# Designing a minibinder against a thioesterase

Target thioesterase: MSDAKSHHDNYVLRLYHKLKSKPLGGWLFSRALAAKAPYFKTVGATITALEPNRCECIIKKRRAVENHIGTMHVIAICNGLELSMGVMAEASIPKHLRWIPKGMSLDYTAKAGSDIRCVARVKPEDWKPGDLDVEVVAYDDQDIEVVRGRIRLWVSEKPARAKAA

Starting minibinder: DVKEYIIKLRKKYAKKALDASDDEDGESPSIKVLIDFLEELIPFFFWYVEDEDDEEEIEFILNVIDALLDLVFNQ

Predicted starting complex, target first:
């Protein structure tokens, strides 16, 4: 029996679907994320896909995120990967669990010469207390992998609380 | 407190959306009102989601968002 505390029960995912169903689609959702976490504005990432256990964002190549040789700075890419992971986690985590990041291990596998698409995903059965490794990969505009790795989370149970009777 | 404040926000932005419906261009005045409303409301939404304090408050906020989306896009 899967512990699909169904995808429609996750409040962040419900918010995403409400906003996506309108003409402003994912742009509204990305704008809302910036209100919660201002660092999203700094990188300029836009959420382009969100579903249970998977999130994508795009970082447009521009001077503010480039290194001295004109490719996208690896730190900007790491930020986009972390953003995709965090949005995925908030939209996917069971209600009785919580998470915090523990670390990031990434390999830089090609030059980042274009806009970069960041993907984060996790197997639904991996949502349980303990270490959880989120798979992250970044692609250029020709779908060449430019960064890959894992972001490790510490997942724990929230304290049990009786709801107000 | 917070719930009463959110009710005031809904009334404020519903009025702004209605006042903007037949006015001058700009890209879409009611869309701009919607964006401003979301930017004010979303921190409360996430605060409740992260604290897991009150499912009732989360549902309330989602319903407020639905009502304004309907006003802006359907009427």
């Amino acid at each position: 029996m899967s512990d699909a505390k169904s995808h429609h029960d996750n409040y962040v995912l419900r918010l995403y679907h409400k906003l996506k169903s309108k003409p402003l689609g994912g742009w509204l959702f990305s704008r809302a994320l910036a209100a919660k976490a201002p660092y999203f504005k700094t990188v300029g990432a836009t959420i382009t896909a969100l579903e249970p256990n998977r999130c994508e964002c795009i970082i447009k190549k521009r001077r503010a995120v480039e290194n001295h040789i004109g490719t996208m700075h690896v730190i900007a890419i790491c930020n986009g990967l972390e953003l995709s992971m965090g949005v995925m986690a908030e939209a996917s985590i069971p209600k009785h669990l919580r998470w915090i990041p523990k670390g990031m291990s990434l390999d830089y596998t090609a030059k980042a010469g274009s806009d970069i698409r960041c993907v984060a995903r996790v197997k639904p059965e991996d949502w349980k207390p303990g270490d959880l490794d989120v798979e992250v990969v970044a692609y250029d505009d020709q779908d060449i992998e430019v960064v890959r790795g894992r972001i490790r989370l510490w997942v724990s149970e929230k304290p049990a609380r009786a709801k107000a009777a | 407190d917070v719930k009463e404040y959110i009710i005031k926000l809904r009334k404020k932005y519903a009025k702004k959306a209605l006042d903007a419906s037949d006015d001058e261009d700009g890209e879409s005045p009611s869309i701009k009102v919607l964006i401003d409303f979301l930017e004010e409301l979303i921190p409360f939404f996430f605060w409740y989601v992260e604290d897991e304090d009150d499912e009732e408050e989360i549902e309330f906020i989602l319903n407020v968002i639905d009502a304004l989306l309907d006003l802006v896009f359907n009427q």

All structures and binding effects here were computed rather than measured, so however plausible, they remain predictions.

## The second helix and its neighbours

The first step changed the binder's Glu39 to Ile, giving up a salt bridge with the target's Arg31. Predicted affinity rose, and this became the working design. Ile39 packed against the target's Leu28 and Arg31, suggesting that nonpolar contact was worth more here than an exposed charge pair.

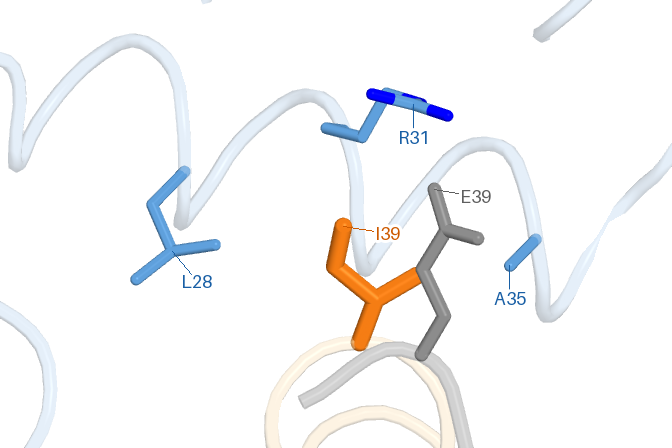
Glu39 to Ile near the target's Leu28 and Arg31, with the old side chain gray, the new one orange and target residues blue. Dashes in these pictures mark polar contacts in a single prediction; the text goes by what most predictions agree on, which may be fewer bonds.

Next came Ile42 to Trp, Phe45 to Tyr and Asp53 to Trp. Ile42 had touched the target's Leu19 and Ala32, Phe45 its Tyr11 and Leu15, while Asp53 only grazed Lys158. The variant ranked far worse and could not be placed reliably. Crowding at position 42 was one possible cause.

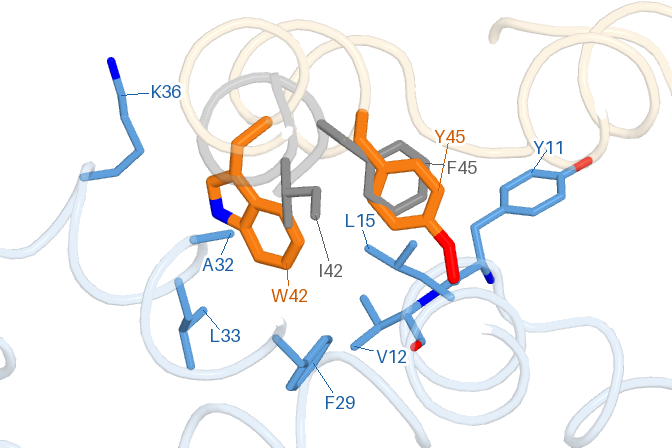
Ile42 to Trp and Phe45 to Tyr near the target's Tyr11, Leu15 and Ala32.

The third step paired Pro43 to Thr with Phe45 to Lys; the proline had rested against the target's Ala32, Ala35 and Lys36. The pair was expected to hurt, and the binding mode became uncertain. A charge beside the target's Leu15 may have been unwelcome.

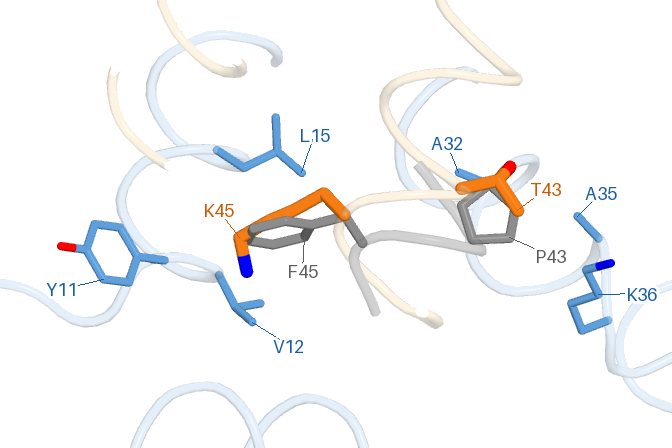
Pro43 to Thr and Phe45 to Lys near the target's Leu15, Ala32 and Ala35.

Val49 to His altered a residue that only brushed the target's Tyr11 and Val12. Predicted affinity fell sharply, leaving no dependable model of the complex. Perhaps there was too little room for a ring.

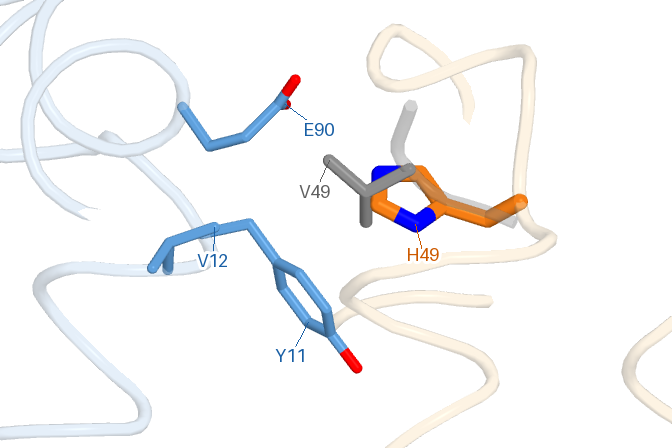
Val49 to His near the target's Tyr11, Val12 and Glu90.

Phe46 to Glu came with Phe73 to Ile. Phe46 had sat among the target's Leu15, Phe29, Leu33 and Lys36, and Phe73, on the third helix, against its Lys22 and Pro23. This design was predicted to bind far more weakly, in no clear orientation. Burying a carboxylate among nonpolar side chains was a likely cost.

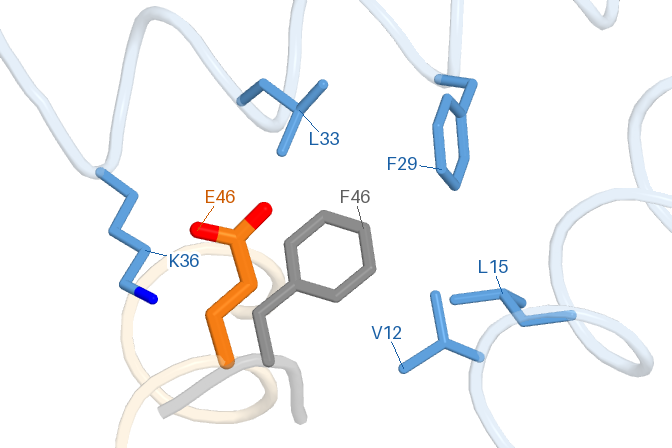
Phe46 to Glu, overlaid on the earlier design's pose, near the target's Leu15, Phe29 and Leu33.

The next step combined Phe45 to His, Glu52 to Lys and Leu62 to Phe. Phe45 and Leu62 had both touched the target's Tyr11 and Leu15; Glu52, in a loop, had no lasting partner. It ranked worse. Without a trustworthy structure, I could only suspect disturbed packing around those shared neighbours.

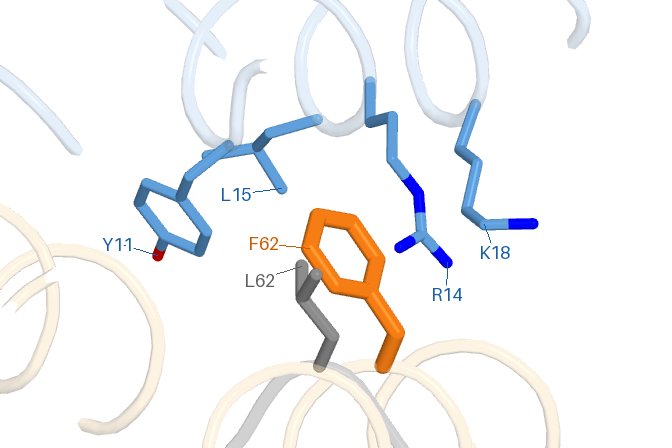
Leu62 to Phe near the target's Tyr11, Leu15 and Lys18.

Phe45 to Ala, Leu69 to Gln and Phe73 to Tyr followed, altering contacts with the target's Tyr11 and Leu15, its Leu19, and its Lys22 and Pro23, respectively. Together they were predicted to diminish binding greatly, and no convincing arrangement emerged. Each made a hydrophobic side chain smaller or more polar, so any could have contributed.

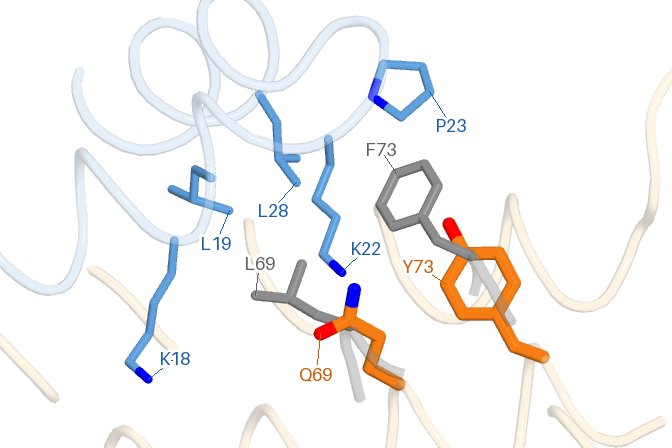
Leu69 to Gln and Phe73 to Tyr, overlaid on the earlier design's pose, near the target's Leu19, Lys22 and Pro23.

Then came Pro43 to Ala and Phe46 to Leu, both bordering the target's Leu33 and Lys36 or the alanines beside them. Predicted affinity rose greatly, and both entered the working design. The binder shifted: Ala43 touched the target's Ala32, Leu46 nestled among its Val12, Leu15, Phe29, Ala32 and Leu33, and the binder's Trp47 hydrogen-bonded to the Leu33 backbone. Removing proline may have relaxed the helix, or leucine may have fitted better; the step could not separate these.

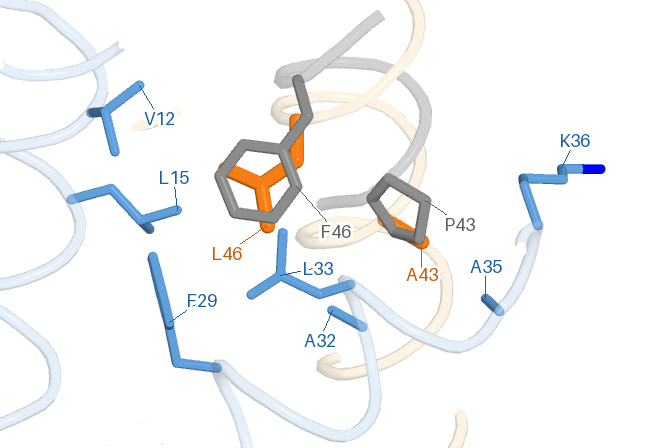
Pro43 to Ala and Phe46 to Leu near the target's Leu15, Ala32 and Leu33.

Leu46 to Arg, in that same hydrophobic patch, accompanied Glu50 to Asn and Glu55 to Phe. Glu50 had skimmed the target's Tyr11, and Glu55 had paired with its Arg14. The combination ranked far worse, with no reliable placement. As with glutamate, a charge at position 46 was the natural suspect.

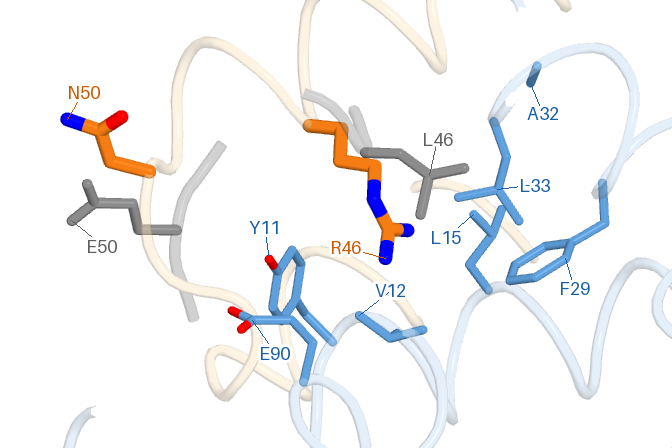
Leu46 to Arg and Glu50 to Asn, overlaid on the earlier design's pose, near the target's Tyr11, Leu15 and Leu33.

## The first helix

Arg10 to Gln changed a binder residue with no persistent target contact. Predicted affinity stayed about level, and the substitution was not kept. Gln10 also stayed clear of the target, which probably explained the indifference.

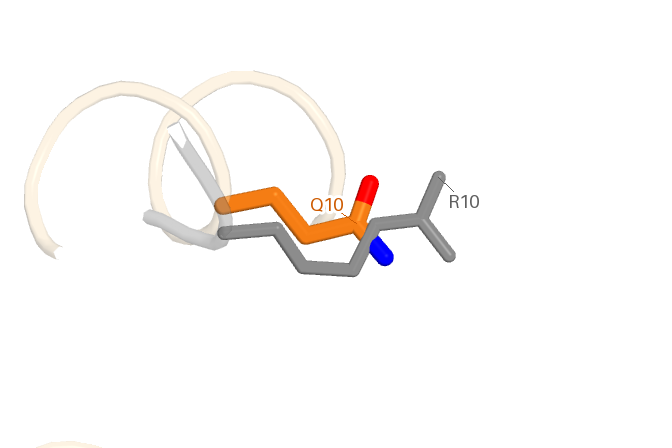
Arg10 to Gln, with no target residue near enough to draw.

## Across the second and third helices

The next step made Ile42 to Ser, Val49 to Gly and Leu68 to Val. Ile42 had packed against the target's Leu15, Leu19 and Ala32, Val49 had formed a backbone hydrogen bond with its Tyr11, and Leu68 had no regular contact. The trio was predicted to boost binding and joined the working design. Ser42 touched only Leu15, Gly49 grazed Tyr11, and Val68 stayed off the interface, while the binder's Glu50 regained a salt bridge to the target's Lys36. Smaller side chains may have let the helix settle more comfortably, though none could be credited alone.

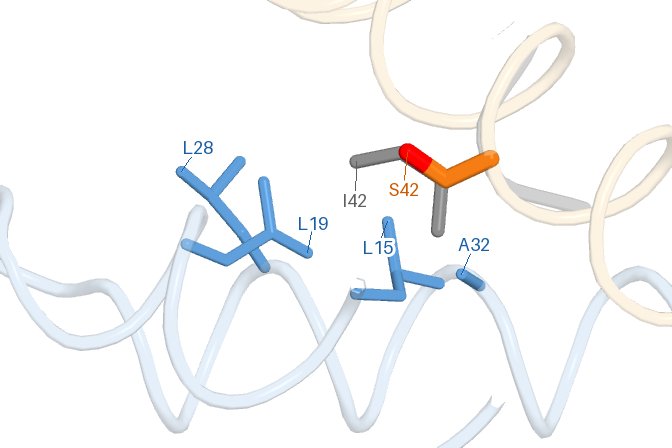
Ile42 to Ser near the target's Leu15, Leu19 and Ala32.

Ile39 to Thr arrived with Glu52 to Met and Ile58 to Val. Ile39 had leaned on the target's Trp27 and Arg31, Glu52 had paired with its Arg161, and Ile58 had brushed its Arg14. The variant was predicted to bind more weakly. Thr39 hydrogen-bonded to Arg31 but left Trp27, Met52 lost the salt bridge, and Val58 changed little. The new hydrogen bond apparently did not repay the losses.

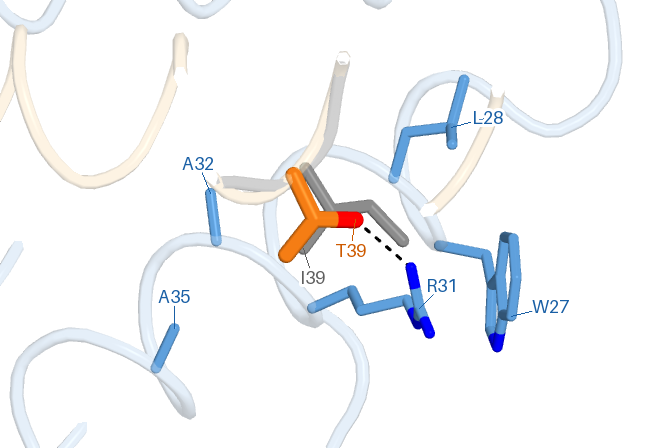
Ile39 to Thr near the target's Trp27, Leu28 and Arg31.

Glu55 to Asp shortened a side chain that formed a salt bridge with the target's Arg14. It ranked about the same and was set aside. Asp55 lost that bridge and merely grazed the target's Lys95. Perhaps the binder's Glu59, also paired with Arg14, sufficed.

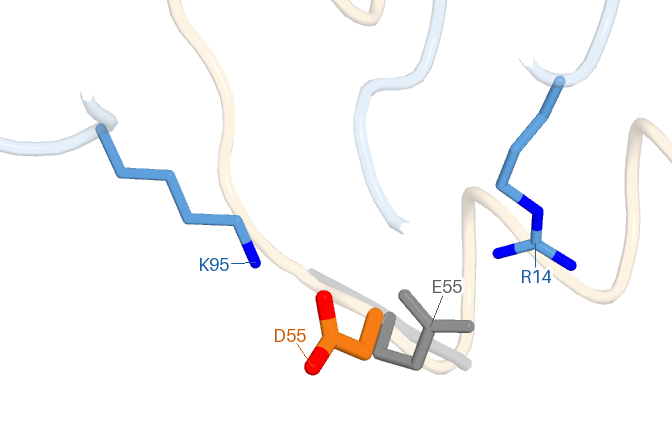
Glu55 to Asp near the target's Arg14 and Lys95.

Ser42 to Glu and Ala43 to Pro changed residues touching, respectively, the target's Leu15 and its Ala32 and Ala35. They were expected to hurt badly, and the complex could not be modelled with confidence. Glutamate would have brought charge to a nonpolar surface, and proline could have strained the helix.

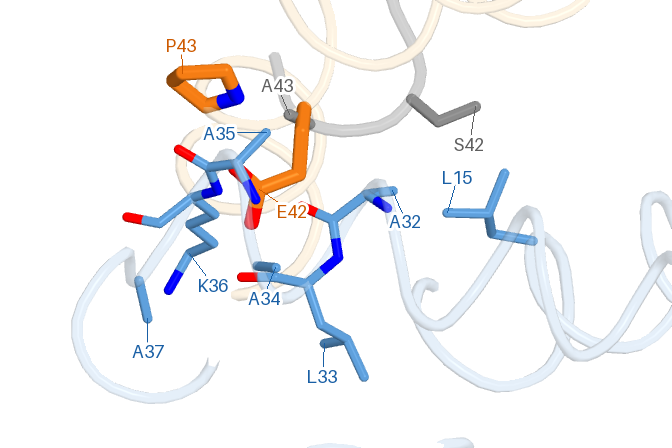
Ser42 to Glu and Ala43 to Pro, overlaid on the earlier design's pose, near the target's Leu15, Ala32 and Ala35.

Leu62 to Trp enlarged a residue lying against the target's Arg14 and Lys18. Predicted affinity dropped steeply. Trp62 added contact with the target's Leu15, but the binder's Glu52 and Glu55 lost their salt bridges and its Asp66 stopped packing against Lys18. The bulky ring probably displaced its neighbours.

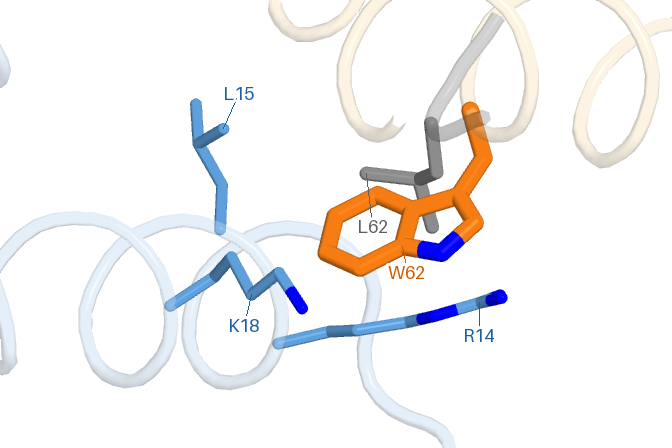
Leu62 to Trp near the target's Arg14, Leu15 and Lys18.

Phe45 to Leu came with Glu52 to Trp and Glu59 to Ser. The phenylalanine had covered the target's Tyr11 and Leu15, and the glutamates had paired with its Arg161 and Arg14. This ranked worse. Leu45 kept the same partners, but Trp52 and Ser59 scarcely reached the arginines, so lost charge pairing was a plausible reason.

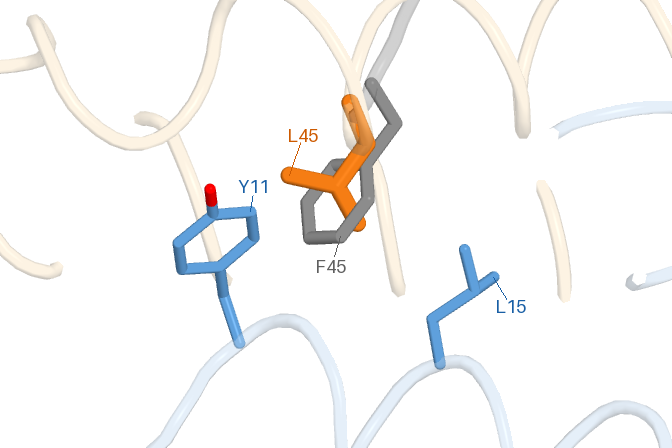
Phe45 to Leu near the target's Tyr11 and Leu15.

Another step joined Ile39 to Leu, Leu46 to Met and Asp66 to Tyr. Ile39 had touched the target's Trp27 and Arg31, Leu46 its patch around Leu15 and Leu33, and Asp66 had formed a salt bridge with its Lys18. The design was predicted to bind much more weakly and had no credible binding mode. Losing that bridge or reshaping the nonpolar contacts could have been responsible.

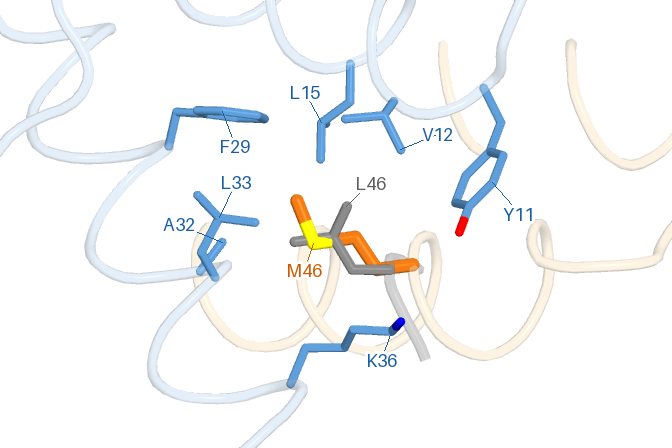
Leu46 to Met near the target's Leu15, Ala32 and Leu33.

Leu69 to Phe replaced a residue packed against the target's Lys18, Leu19 and Lys22. It was predicted to diminish binding. Phe69 left Lys18 and reached the target's Leu28, while the binder's Phe73 lost Lys22 and Leu28. The rings seemed to compete for one surface.

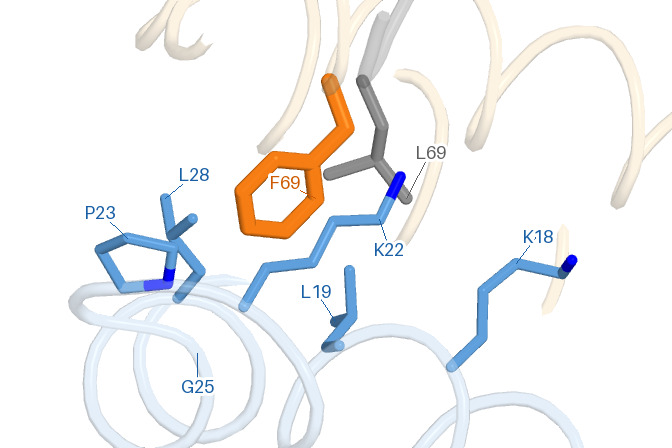
Leu69 to Phe near the target's Leu19, Lys22 and Leu28.

## The interface as a whole

The best design carried Glu39 to Ile, Ile42 to Ser, Pro43 to Ala, Phe46 to Leu, Val49 to Gly and Leu68 to Val. It ranked far better than the start, with a confidently predicted interface.

Final minibinder: DVKEYIIKLRKKYAKKALDASDDEDGESPSIKVLIDFLIELSAFFLWYGEDEDDEEEIEFILNVIDAVLDLVFNQ

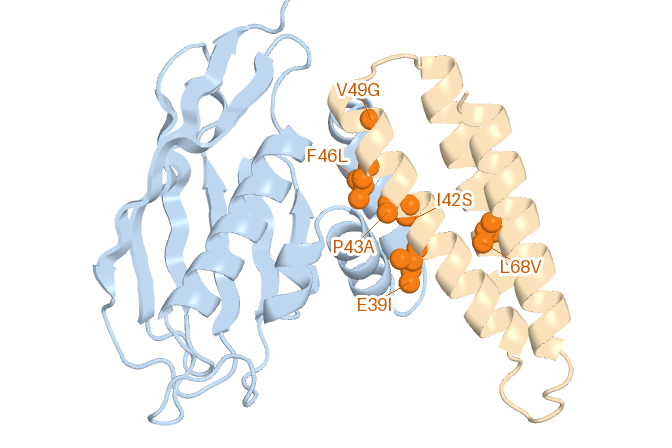
The final complex, with the target pale blue, the binder pale orange and side chains that differ from the start as orange spheres.

The predictions favored a closely fitting, largely nonpolar second helix: Ile39 against the target's Trp27 and Arg31, Phe45 on its Tyr11 and Leu15, and Leu46 between its Leu15, Ala32 and Leu33, with small residues at binder positions 42, 43 and 49. On the third helix, they favored leucine over larger rings at 62 and 69, leaving room for Phe73 by the target's Lys22 and Pro23. Around the rim, the binder's acidic Glu50, Glu52, Glu59 and Asp66 met the target's Lys36, Arg161, Arg14 and Lys18.

The predictions disfavored charge at binder positions 42, 45 and 46, proline at 43, and added bulk at 49, 62 and 69. Only the last three were tested singly, so the other warnings remained inferences from combined substitutions.